# Mutations in a helical minibinder against an Imm33-like protein

The target was a bacterial Imm33-like domain-containing protein. Its binding site was a broad surface built mostly from β-strands and loops, mixing aromatic, aliphatic and charged side chains.

Target sequence: MDLTNKIEITQREVCADYGAIYCPSPFENIIGISAQVKKGEEPIHGLRHPLSEGTNGWYVWAGEYSEDPDFFKPIHTEHIMDLYPSILKFLGLPPGWRFLKAHGYEDVWYDGELLKV

Starting minibinder, 93 residues: RKLGMTPEEIGEEHLSKPPYVVKKLFRRYKKRRLKIQKEIFGTPEAVDEFVEKYKDMSDEELRAIAEELGKKYGFPKRDVITLFVLLEKRAQQ

This is the structural model for those sequences.
């Protein structure tokens, strides 16, 4: 089984566990990610906004959220596999879904406020 | 053809101007976190005492305490764990 298939299987398992429909995040599209995630800070949060061209709708950050306009940096989703493997399994969650990861604790939930655009 | 922007330009424009709903959500969560802190701990001194004990807690103990306090005060476990980790992080700075 190649790596792409293993990633999809794992993402579909997370979606099934929490009752979400699987919504892929194409590797060529961009997500927003904060520098603190690379530094290994916790908690790690993710939320998925409705899609727009060129993006997967994901904003991922660690620690405190900041309103600094440079807080989220663009990264192609393909780099998540190497740099941030622990969050890759959540990236199949559809718009409106969020995740949290800290100290061996994980939670995934729907937040319909994200879809009110 | 779309606006003549590259995928990178579209992604950078989207990320540099995060949707209003995302900004609103983040501001609301900061306020909610302060509320949870005040209801669970009440005083800065109680926060300091917890943070000192946190240094000796295992991940399992931390999660169990978060669940217990979440049930007692009516907050989701995820919000309580987030508060605990952020309080400990601030104390290290």

All structures were modelled, and every effect on binding described here was calculated rather than measured.

In the starting model, binder helix 1 lay against target Gly32, Tyr59 and Pro74, and helix 2 crossed target Leu47, Trp61 and Tyr65. Helices 3 and 4 met target His103, while helix 5 ran from target Tyr105 toward Pro43 and Glu64. Each design was made from the parent sequence, meaning the best at that point, and compared with it. All mutations were in the binder.

## 1. Tyr29Lys

Tyr29, on helix 2, only grazed target Arg98. Replacing it with lysine left predicted affinity essentially unchanged. The lysine put a positive charge beside that arginine, while binder Leu25 gained contact with target Leu47 and Arg98. Any repulsion may have been mild, or offset by the added packing. The starting sequence remained the parent.

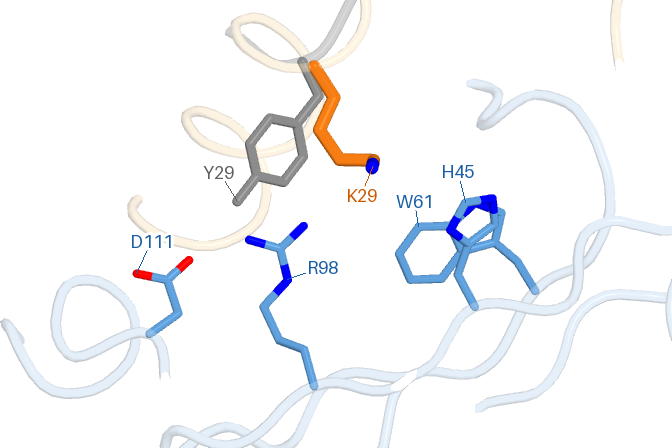
Tyr29Lys is shown with target His45, Trp61, Arg98 and Asp111, with the old side chain in gray, the new one in orange and target residues in blue. Throughout, dashed lines are the polar contacts of just the one model drawn; the description keeps to bonds found in a majority of the models.

## 2. Pro18Ile/Arg78Ile

Pro18, in the loop after helix 1, brushed target Tyr59. Arg78, on helix 5, lay against target Tyr105 and Trp109 and formed a salt bridge with Asp107. With isoleucine at both positions, predicted affinity decreased sharply. The binder could not be placed reliably, so there were no new contacts to interpret. Either losing the arginine's interactions or loosening the loop could have been responsible.

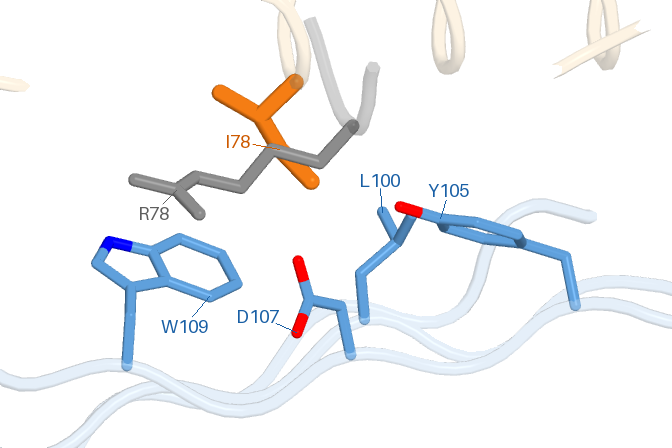
Arg78Ile is shown with target Leu100, Tyr105, Asp107 and Trp109.

## 3. Pro18Tyr/Leu86Tyr

Tyrosines replaced Pro18, at the edge of target Tyr59, and Leu86, which rested on target Pro43, Gly63 and Glu64 from helix 5. Predicted affinity decreased. Binder Tyr18 reached target His49, Tyr59 and Val117, but binder Tyr86 kept only a glancing contact with target Glu64. The ring may have fitted poorly where leucine had sat, although neither mutation was tested alone.

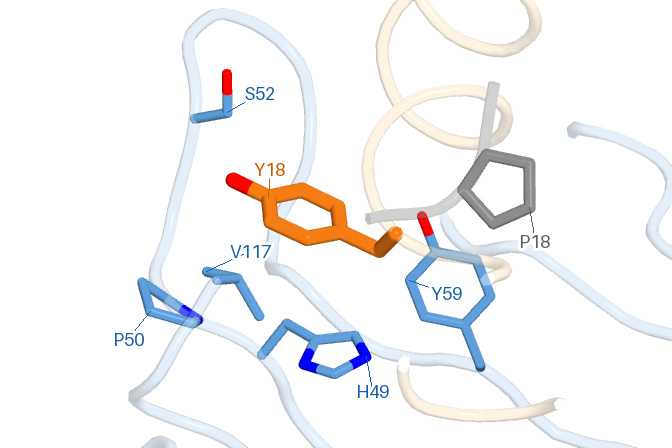
Pro18Tyr appears beside target His49, Tyr59 and Val117.

## 4. Phe26Ser

Phe26, on helix 2, sat in a hydrophobic patch formed by target Leu47, Trp61, Tyr65 and Phe72. Changing it to serine decreased predicted affinity. Within the patch, the serine touched only Tyr65, and new contacts along binder helix 1 did not compensate. A small polar side chain probably left too much of this nonpolar surface uncovered.

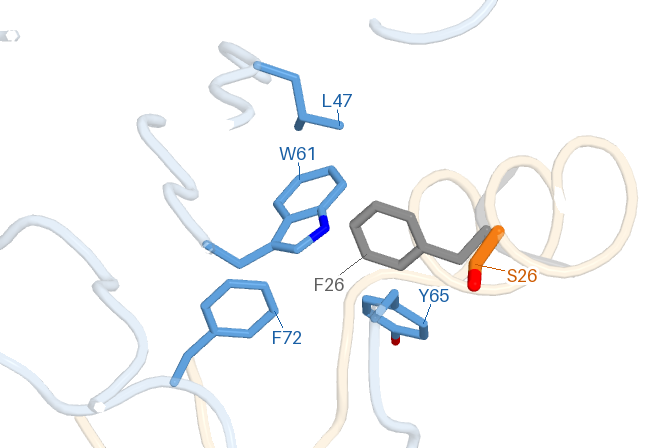
Phe26Ser is drawn with target Leu47, Trp61, Tyr65 and Phe72.

## 5. Val21Pro/Arg27Lys

Both mutations lay on helix 2, where Val21 loosely bordered target His49 and the target's C-terminal residues, and Arg27 formed a salt bridge with target Glu67. The pair brought a decrease in predicted affinity. The proline settled against target His49, Leu114 and Val117, but the lysine found no lasting partner, and binder Phe26 lost target Phe72. The missing salt bridge was a plausible cause, as was an effect of proline on the helix.

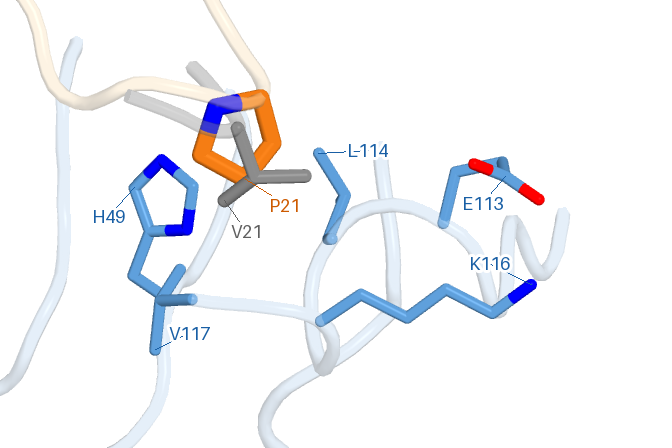
Val21Pro is shown near target His49, Glu113, Leu114, Lys116 and Val117.

## 6. Lys30Leu/Tyr54Asn

Lys30, on helix 2, skimmed target Tyr65, and Tyr54, on helix 3, was hydrogen-bonded to target His103. Predicted affinity held steady when they became leucine and asparagine, and the parent sequence was retained. The leucine just reached target Glu64, while the shorter asparagine lost the hydrogen bond. That bond appeared dispensable, perhaps because binder helix 4 still held the same histidine.

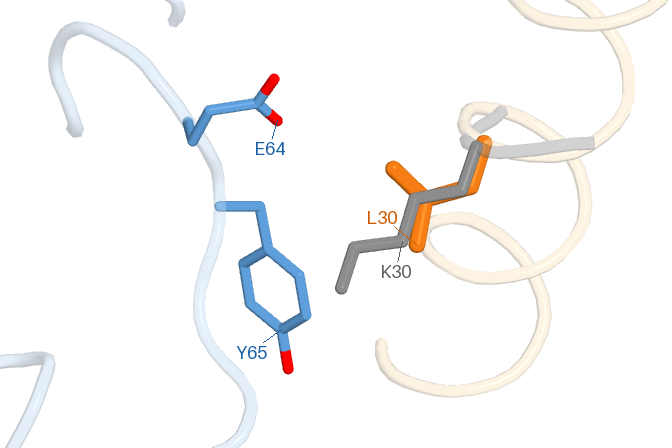
Lys30Leu appears with target Glu64 and Tyr65.

## 7. Val21Asn/Phe26Asn

Asparagine replaced both Val21, near the target's C terminus, and Phe26, in the patch around target Trp61. This design showed decreased predicted affinity. Binder Asn21 made a hydrogen bond to the backbone of target Lys116, but binder Asn26 retained only target Tyr65. The resemblance to Phe26Ser suggested that lost hydrophobic packing was again the main cost.

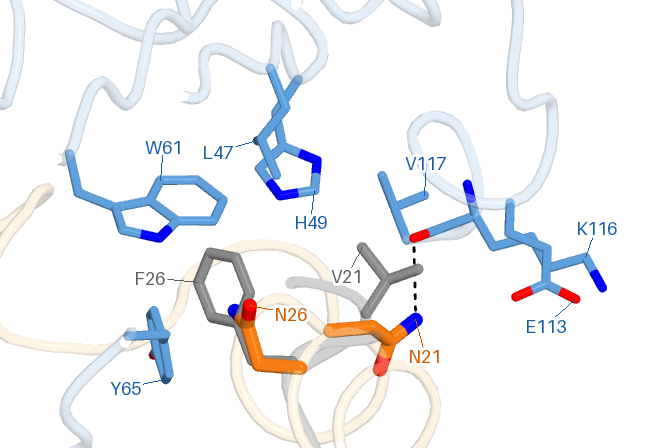
Val21Asn/Phe26Asn is drawn with target Leu47, His49, Trp61, Tyr65 and Lys116.

## 8. Phe26Arg

Here arginine took the place of Phe26 and its ring, which had contacted target Leu47, Trp61, Tyr65 and Phe72. The decrease in predicted affinity was large. Despite its length, arginine contacted only Tyr65 of that group. Size alone was apparently insufficient, probably because a charged guanidinium group is costly to remove from water and bury against nonpolar side chains.

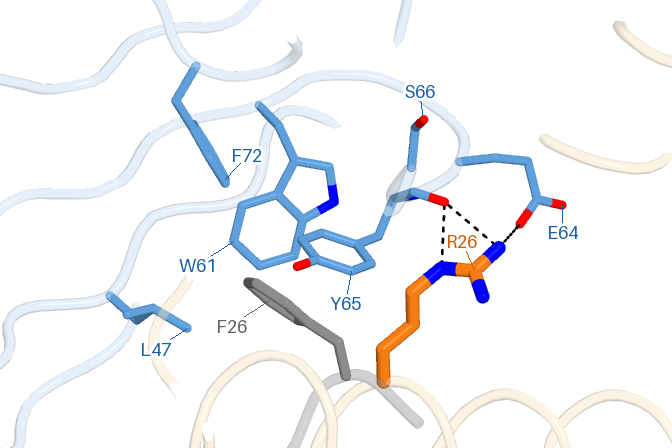
Phe26Arg is shown among target Leu47, Trp61, Glu64, Tyr65 and Phe72.

## 9. Phe26Leu/Arg78Val

Leucine replaced Phe26 in the hydrophobic patch, and valine replaced Arg78 beside target Tyr105, Asp107 and Trp109. Together they decreased predicted affinity. The leucine preserved most of the patch, touching target Trp61, Tyr65 and Phe72. The valine kept only target Trp109 and could form no salt bridge, and binder Arg63 and Val85 both lost target His103. These contacts pointed to position 78 as the likelier cause, without isolating it.

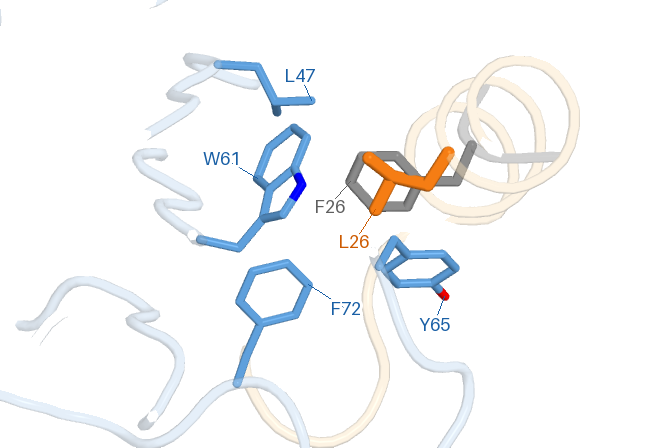
Phe26Leu appears with target Leu47, Trp61, Tyr65 and Phe72.

## 10. Glu8Arg/Pro19His

Glu8, on helix 1, lightly touched target Ile30 and His76, while Pro19, in the following loop, lay against target His49 and Tyr59. Substituting arginine and histidine made no appreciable difference to predicted affinity, and neither was kept. The arginine had no stable contact, and the histidine only grazed target Tyr59. Binder Val22 gained contact with that tyrosine, which may have offset the loss.

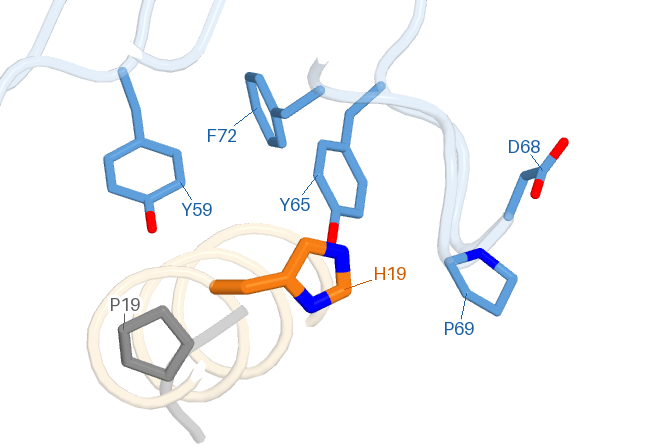
Pro19His is shown with target Tyr59, Tyr65, Pro69 and Phe72, with the old binder superimposed on the new pose.

## 11. Val85Ile

Val85, on helix 5, contacted target Glu42, Pro43 and His103. With isoleucine there, predicted affinity stayed about the same, so the parent sequence stood. The larger side chain kept target Glu42 and Pro43 but lost His103, and some packing elsewhere slipped. Both residues are β-branched and hydrophobic, and the extra carbon seemed to offer no advantage.

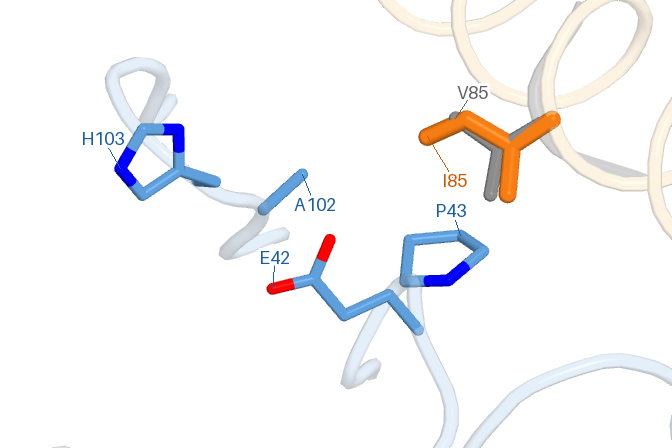
Val85Ile is drawn beside target Glu42, Pro43, Ala102 and His103.

## 12. Arg33Glu/Arg90Pro

Arg33 on helix 2 and Arg90 on helix 5 each formed a salt bridge with target Glu64. Predicted affinity decreased when they became glutamate and proline. Binder Glu33 now placed a negative charge near that target carboxylate, and the proline made no persistent contact. Binder Lys30 took up a salt bridge with target Glu64, apparently too little to compensate. Proline may also have disturbed the end of helix 5.

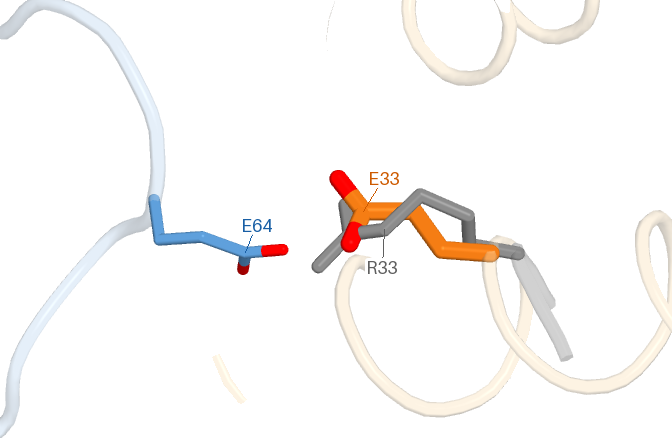
Arg33Glu is shown with target Glu64.

## 13. Leu15Val/Ser16Lys

On helix 1, Leu15 lay across target Ile31, Gly32, Tyr59 and Pro74, and Ser16 just reached target Pro69. Changing them to valine and lysine increased predicted affinity, and this design became the parent sequence. The valine sat against target Gly32, Phe72 and Pro74, while the lysine still only brushed Pro69. Binder His14 gained a backbone hydrogen bond to target Tyr59. The shorter valine may have let the helix seat better, but the mutations were not separated, and the same hydrogen bond had appeared in design 1 without benefit.

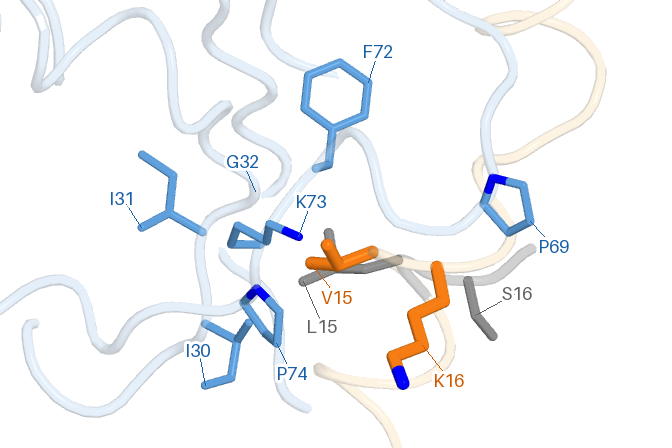
Leu15Val/Ser16Lys appears with target Ile31, Gly32, Pro69, Phe72 and Pro74.

## 14. Arg63Leu/Arg78Trp

Arg63, on helix 4, hydrogen-bonded to the backbone of target His103 and touched Gly104 and Tyr105, while binder Arg78 paired with target Asp107. Leucine and tryptophan at these positions caused a steep decrease in predicted affinity. The leucine kept only target Tyr105, and the tryptophan lay against target Arg98 and Trp109, with the salt bridge gone. Binder Asp59 also lost target His103. Hydrophobic bulk seemed unable to replace this polar network, even with new hydrogen bonds from binder Tyr29.

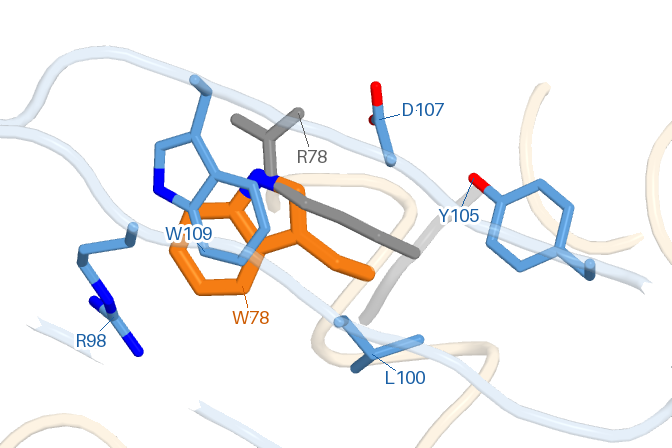
Arg78Trp is drawn with target Arg98, Tyr105, Asp107 and Trp109.

## 15. Phe26Leu/Tyr29Asp

In the parent sequence, Phe26 occupied the hydrophobic patch, and Tyr29 now rested on target His45 and hydrogen-bonded to it. With leucine and aspartate in their places, predicted affinity increased greatly, and both mutations were carried forward. The leucine contacted target Leu47, Trp61 and Tyr65, and the aspartate formed a salt bridge with target Arg98. The gain came even though binder Arg28 approached that arginine and binder Arg33 lost its bridge to target Glu64. A new charge pair alongside preserved nonpolar packing was a reasonable explanation, though neither mutation could be credited alone.

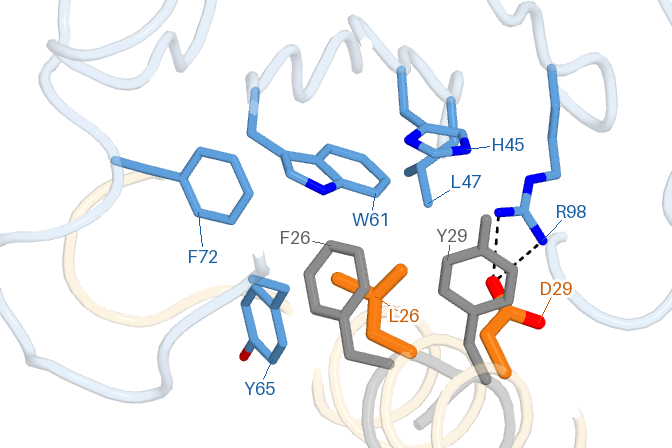
Phe26Leu/Tyr29Asp is shown with target His45, Leu47, Trp61, Tyr65, Phe72 and Arg98.

## 16. Val15Glu

Val15, on helix 1, contacted target Gly32, Phe72, Lys73 and Pro74. Glutamate in its place left predicted affinity much as it was, and valine was retained. The glutamate had no consistent partner, and binder Ile10 and His14 also lost packing, while binder Pro18 regained target Tyr59. The contacts did not explain this tolerance, which argued against an essential role for valine itself.

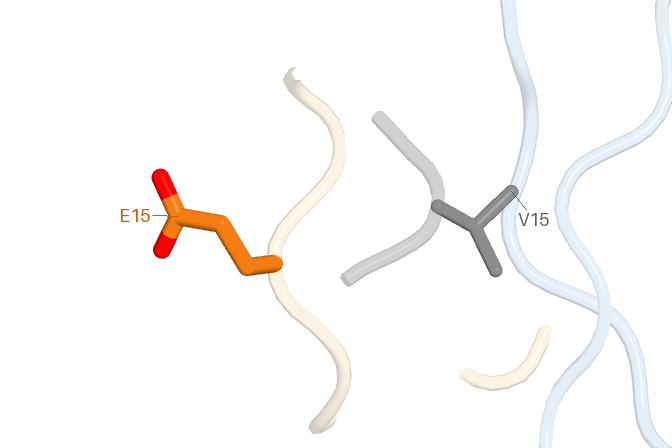
Val15Glu is shown with the old binder superimposed on the new pose and no target residue near enough to draw.

## 17. Lys77Arg

Lys77, on helix 5, leaned on target Tyr105. Exchanging it for arginine produced no real change in predicted affinity, and the mutation was not kept. The arginine touched the same tyrosine, and the other contacts were unaltered. Either long, basic side chain could presumably lie along the aromatic ring.

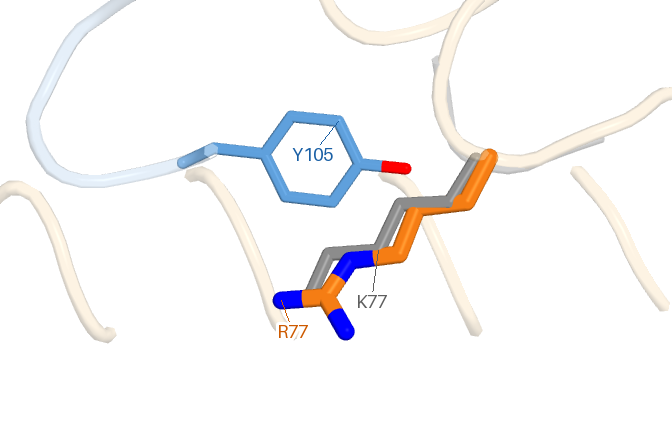
Lys77Arg appears beside target Tyr105.

## 18. Leu25Gln

Leu25, on helix 2, made a hydrophobic contact with target Leu114. Predicted affinity increased with glutamine there, and the mutation was kept. The glutamine still touched target Leu114, added packing against Asp111 and Glu113, and hydrogen-bonded to Asp111. Some helix 1 contacts also rearranged. Glutamine probably suited this mixed surface because its methylenes could meet the leucine while its amide engaged an acidic neighbour.

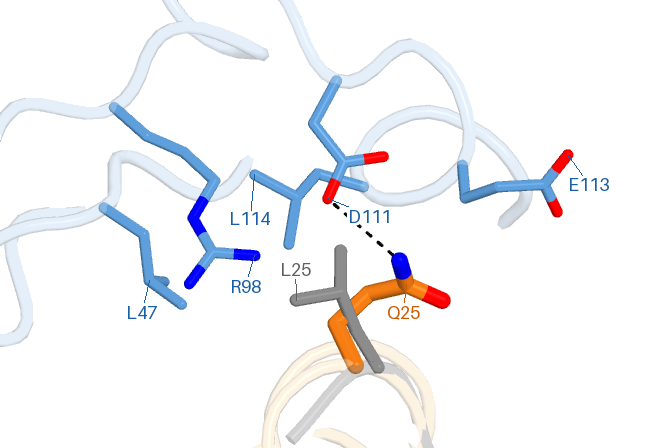
Leu25Gln is drawn with target Leu47, Arg98, Asp111, Glu113 and Leu114.

## The best design and what the target favored

Design 18 ranked highest. It carried Leu15Val/Ser16Lys/Leu25Gln/Phe26Leu/Tyr29Asp, its interface was modelled with confidence, and its predicted affinity was far above that of the start.

Final sequence: RKLGMTPEEIGEEHVKKPPYVVKKQLRRDKKRRLKIQKEIFGTPEAVDEFVEKYKDMSDEELRAIAEELGKKYGFPKRDVITLFVLLEKRAQQ

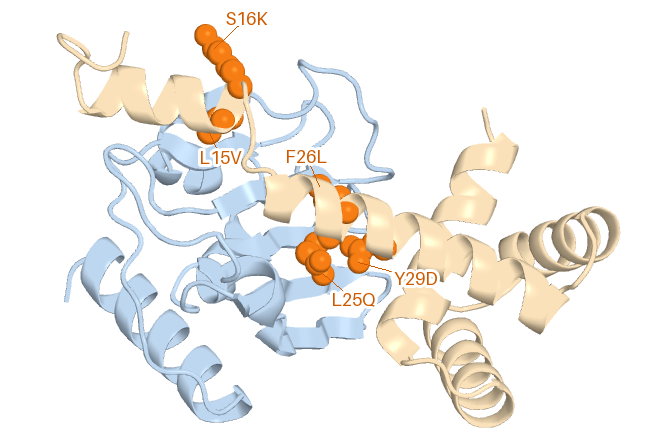
The whole final complex is shown with the target in pale blue, the binder in pale orange and side chains that differ from the start as orange spheres.

On binder helix 2, the predictions favored a hydrophobic side chain at position 26, leucine or phenylalanine, over target Leu47, Trp61, Tyr65 and Phe72. Beside it they favored matched polar groups: glutamine at 25 for target Asp111 and, in combination with Leu26, aspartate at 29 for target Arg98. On helix 1, valine and lysine at 15 and 16 were favored as a pair, although position 15 also tolerated glutamate.

Across the rest of the site, the best model kept binder Arg78 against target Tyr105, Asp107 and Trp109, and binder Asp59 and Arg63 at target His103. It also kept binder Leu86 on target Pro43, with binder Arg27 and Arg90 paired to target Glu67 and Glu64, respectively. Every design that replaced Arg78 had lower predicted affinity, though each carried a second mutation. Binder positions 77 and 85 accepted conservative changes.

The predictions argued most directly against small polar or positively charged residues at position 26. From paired mutations, they also disfavored trading the arginines at 63 and 78 for hydrophobic side chains, and replacing those facing target Glu64 with an acid and a proline.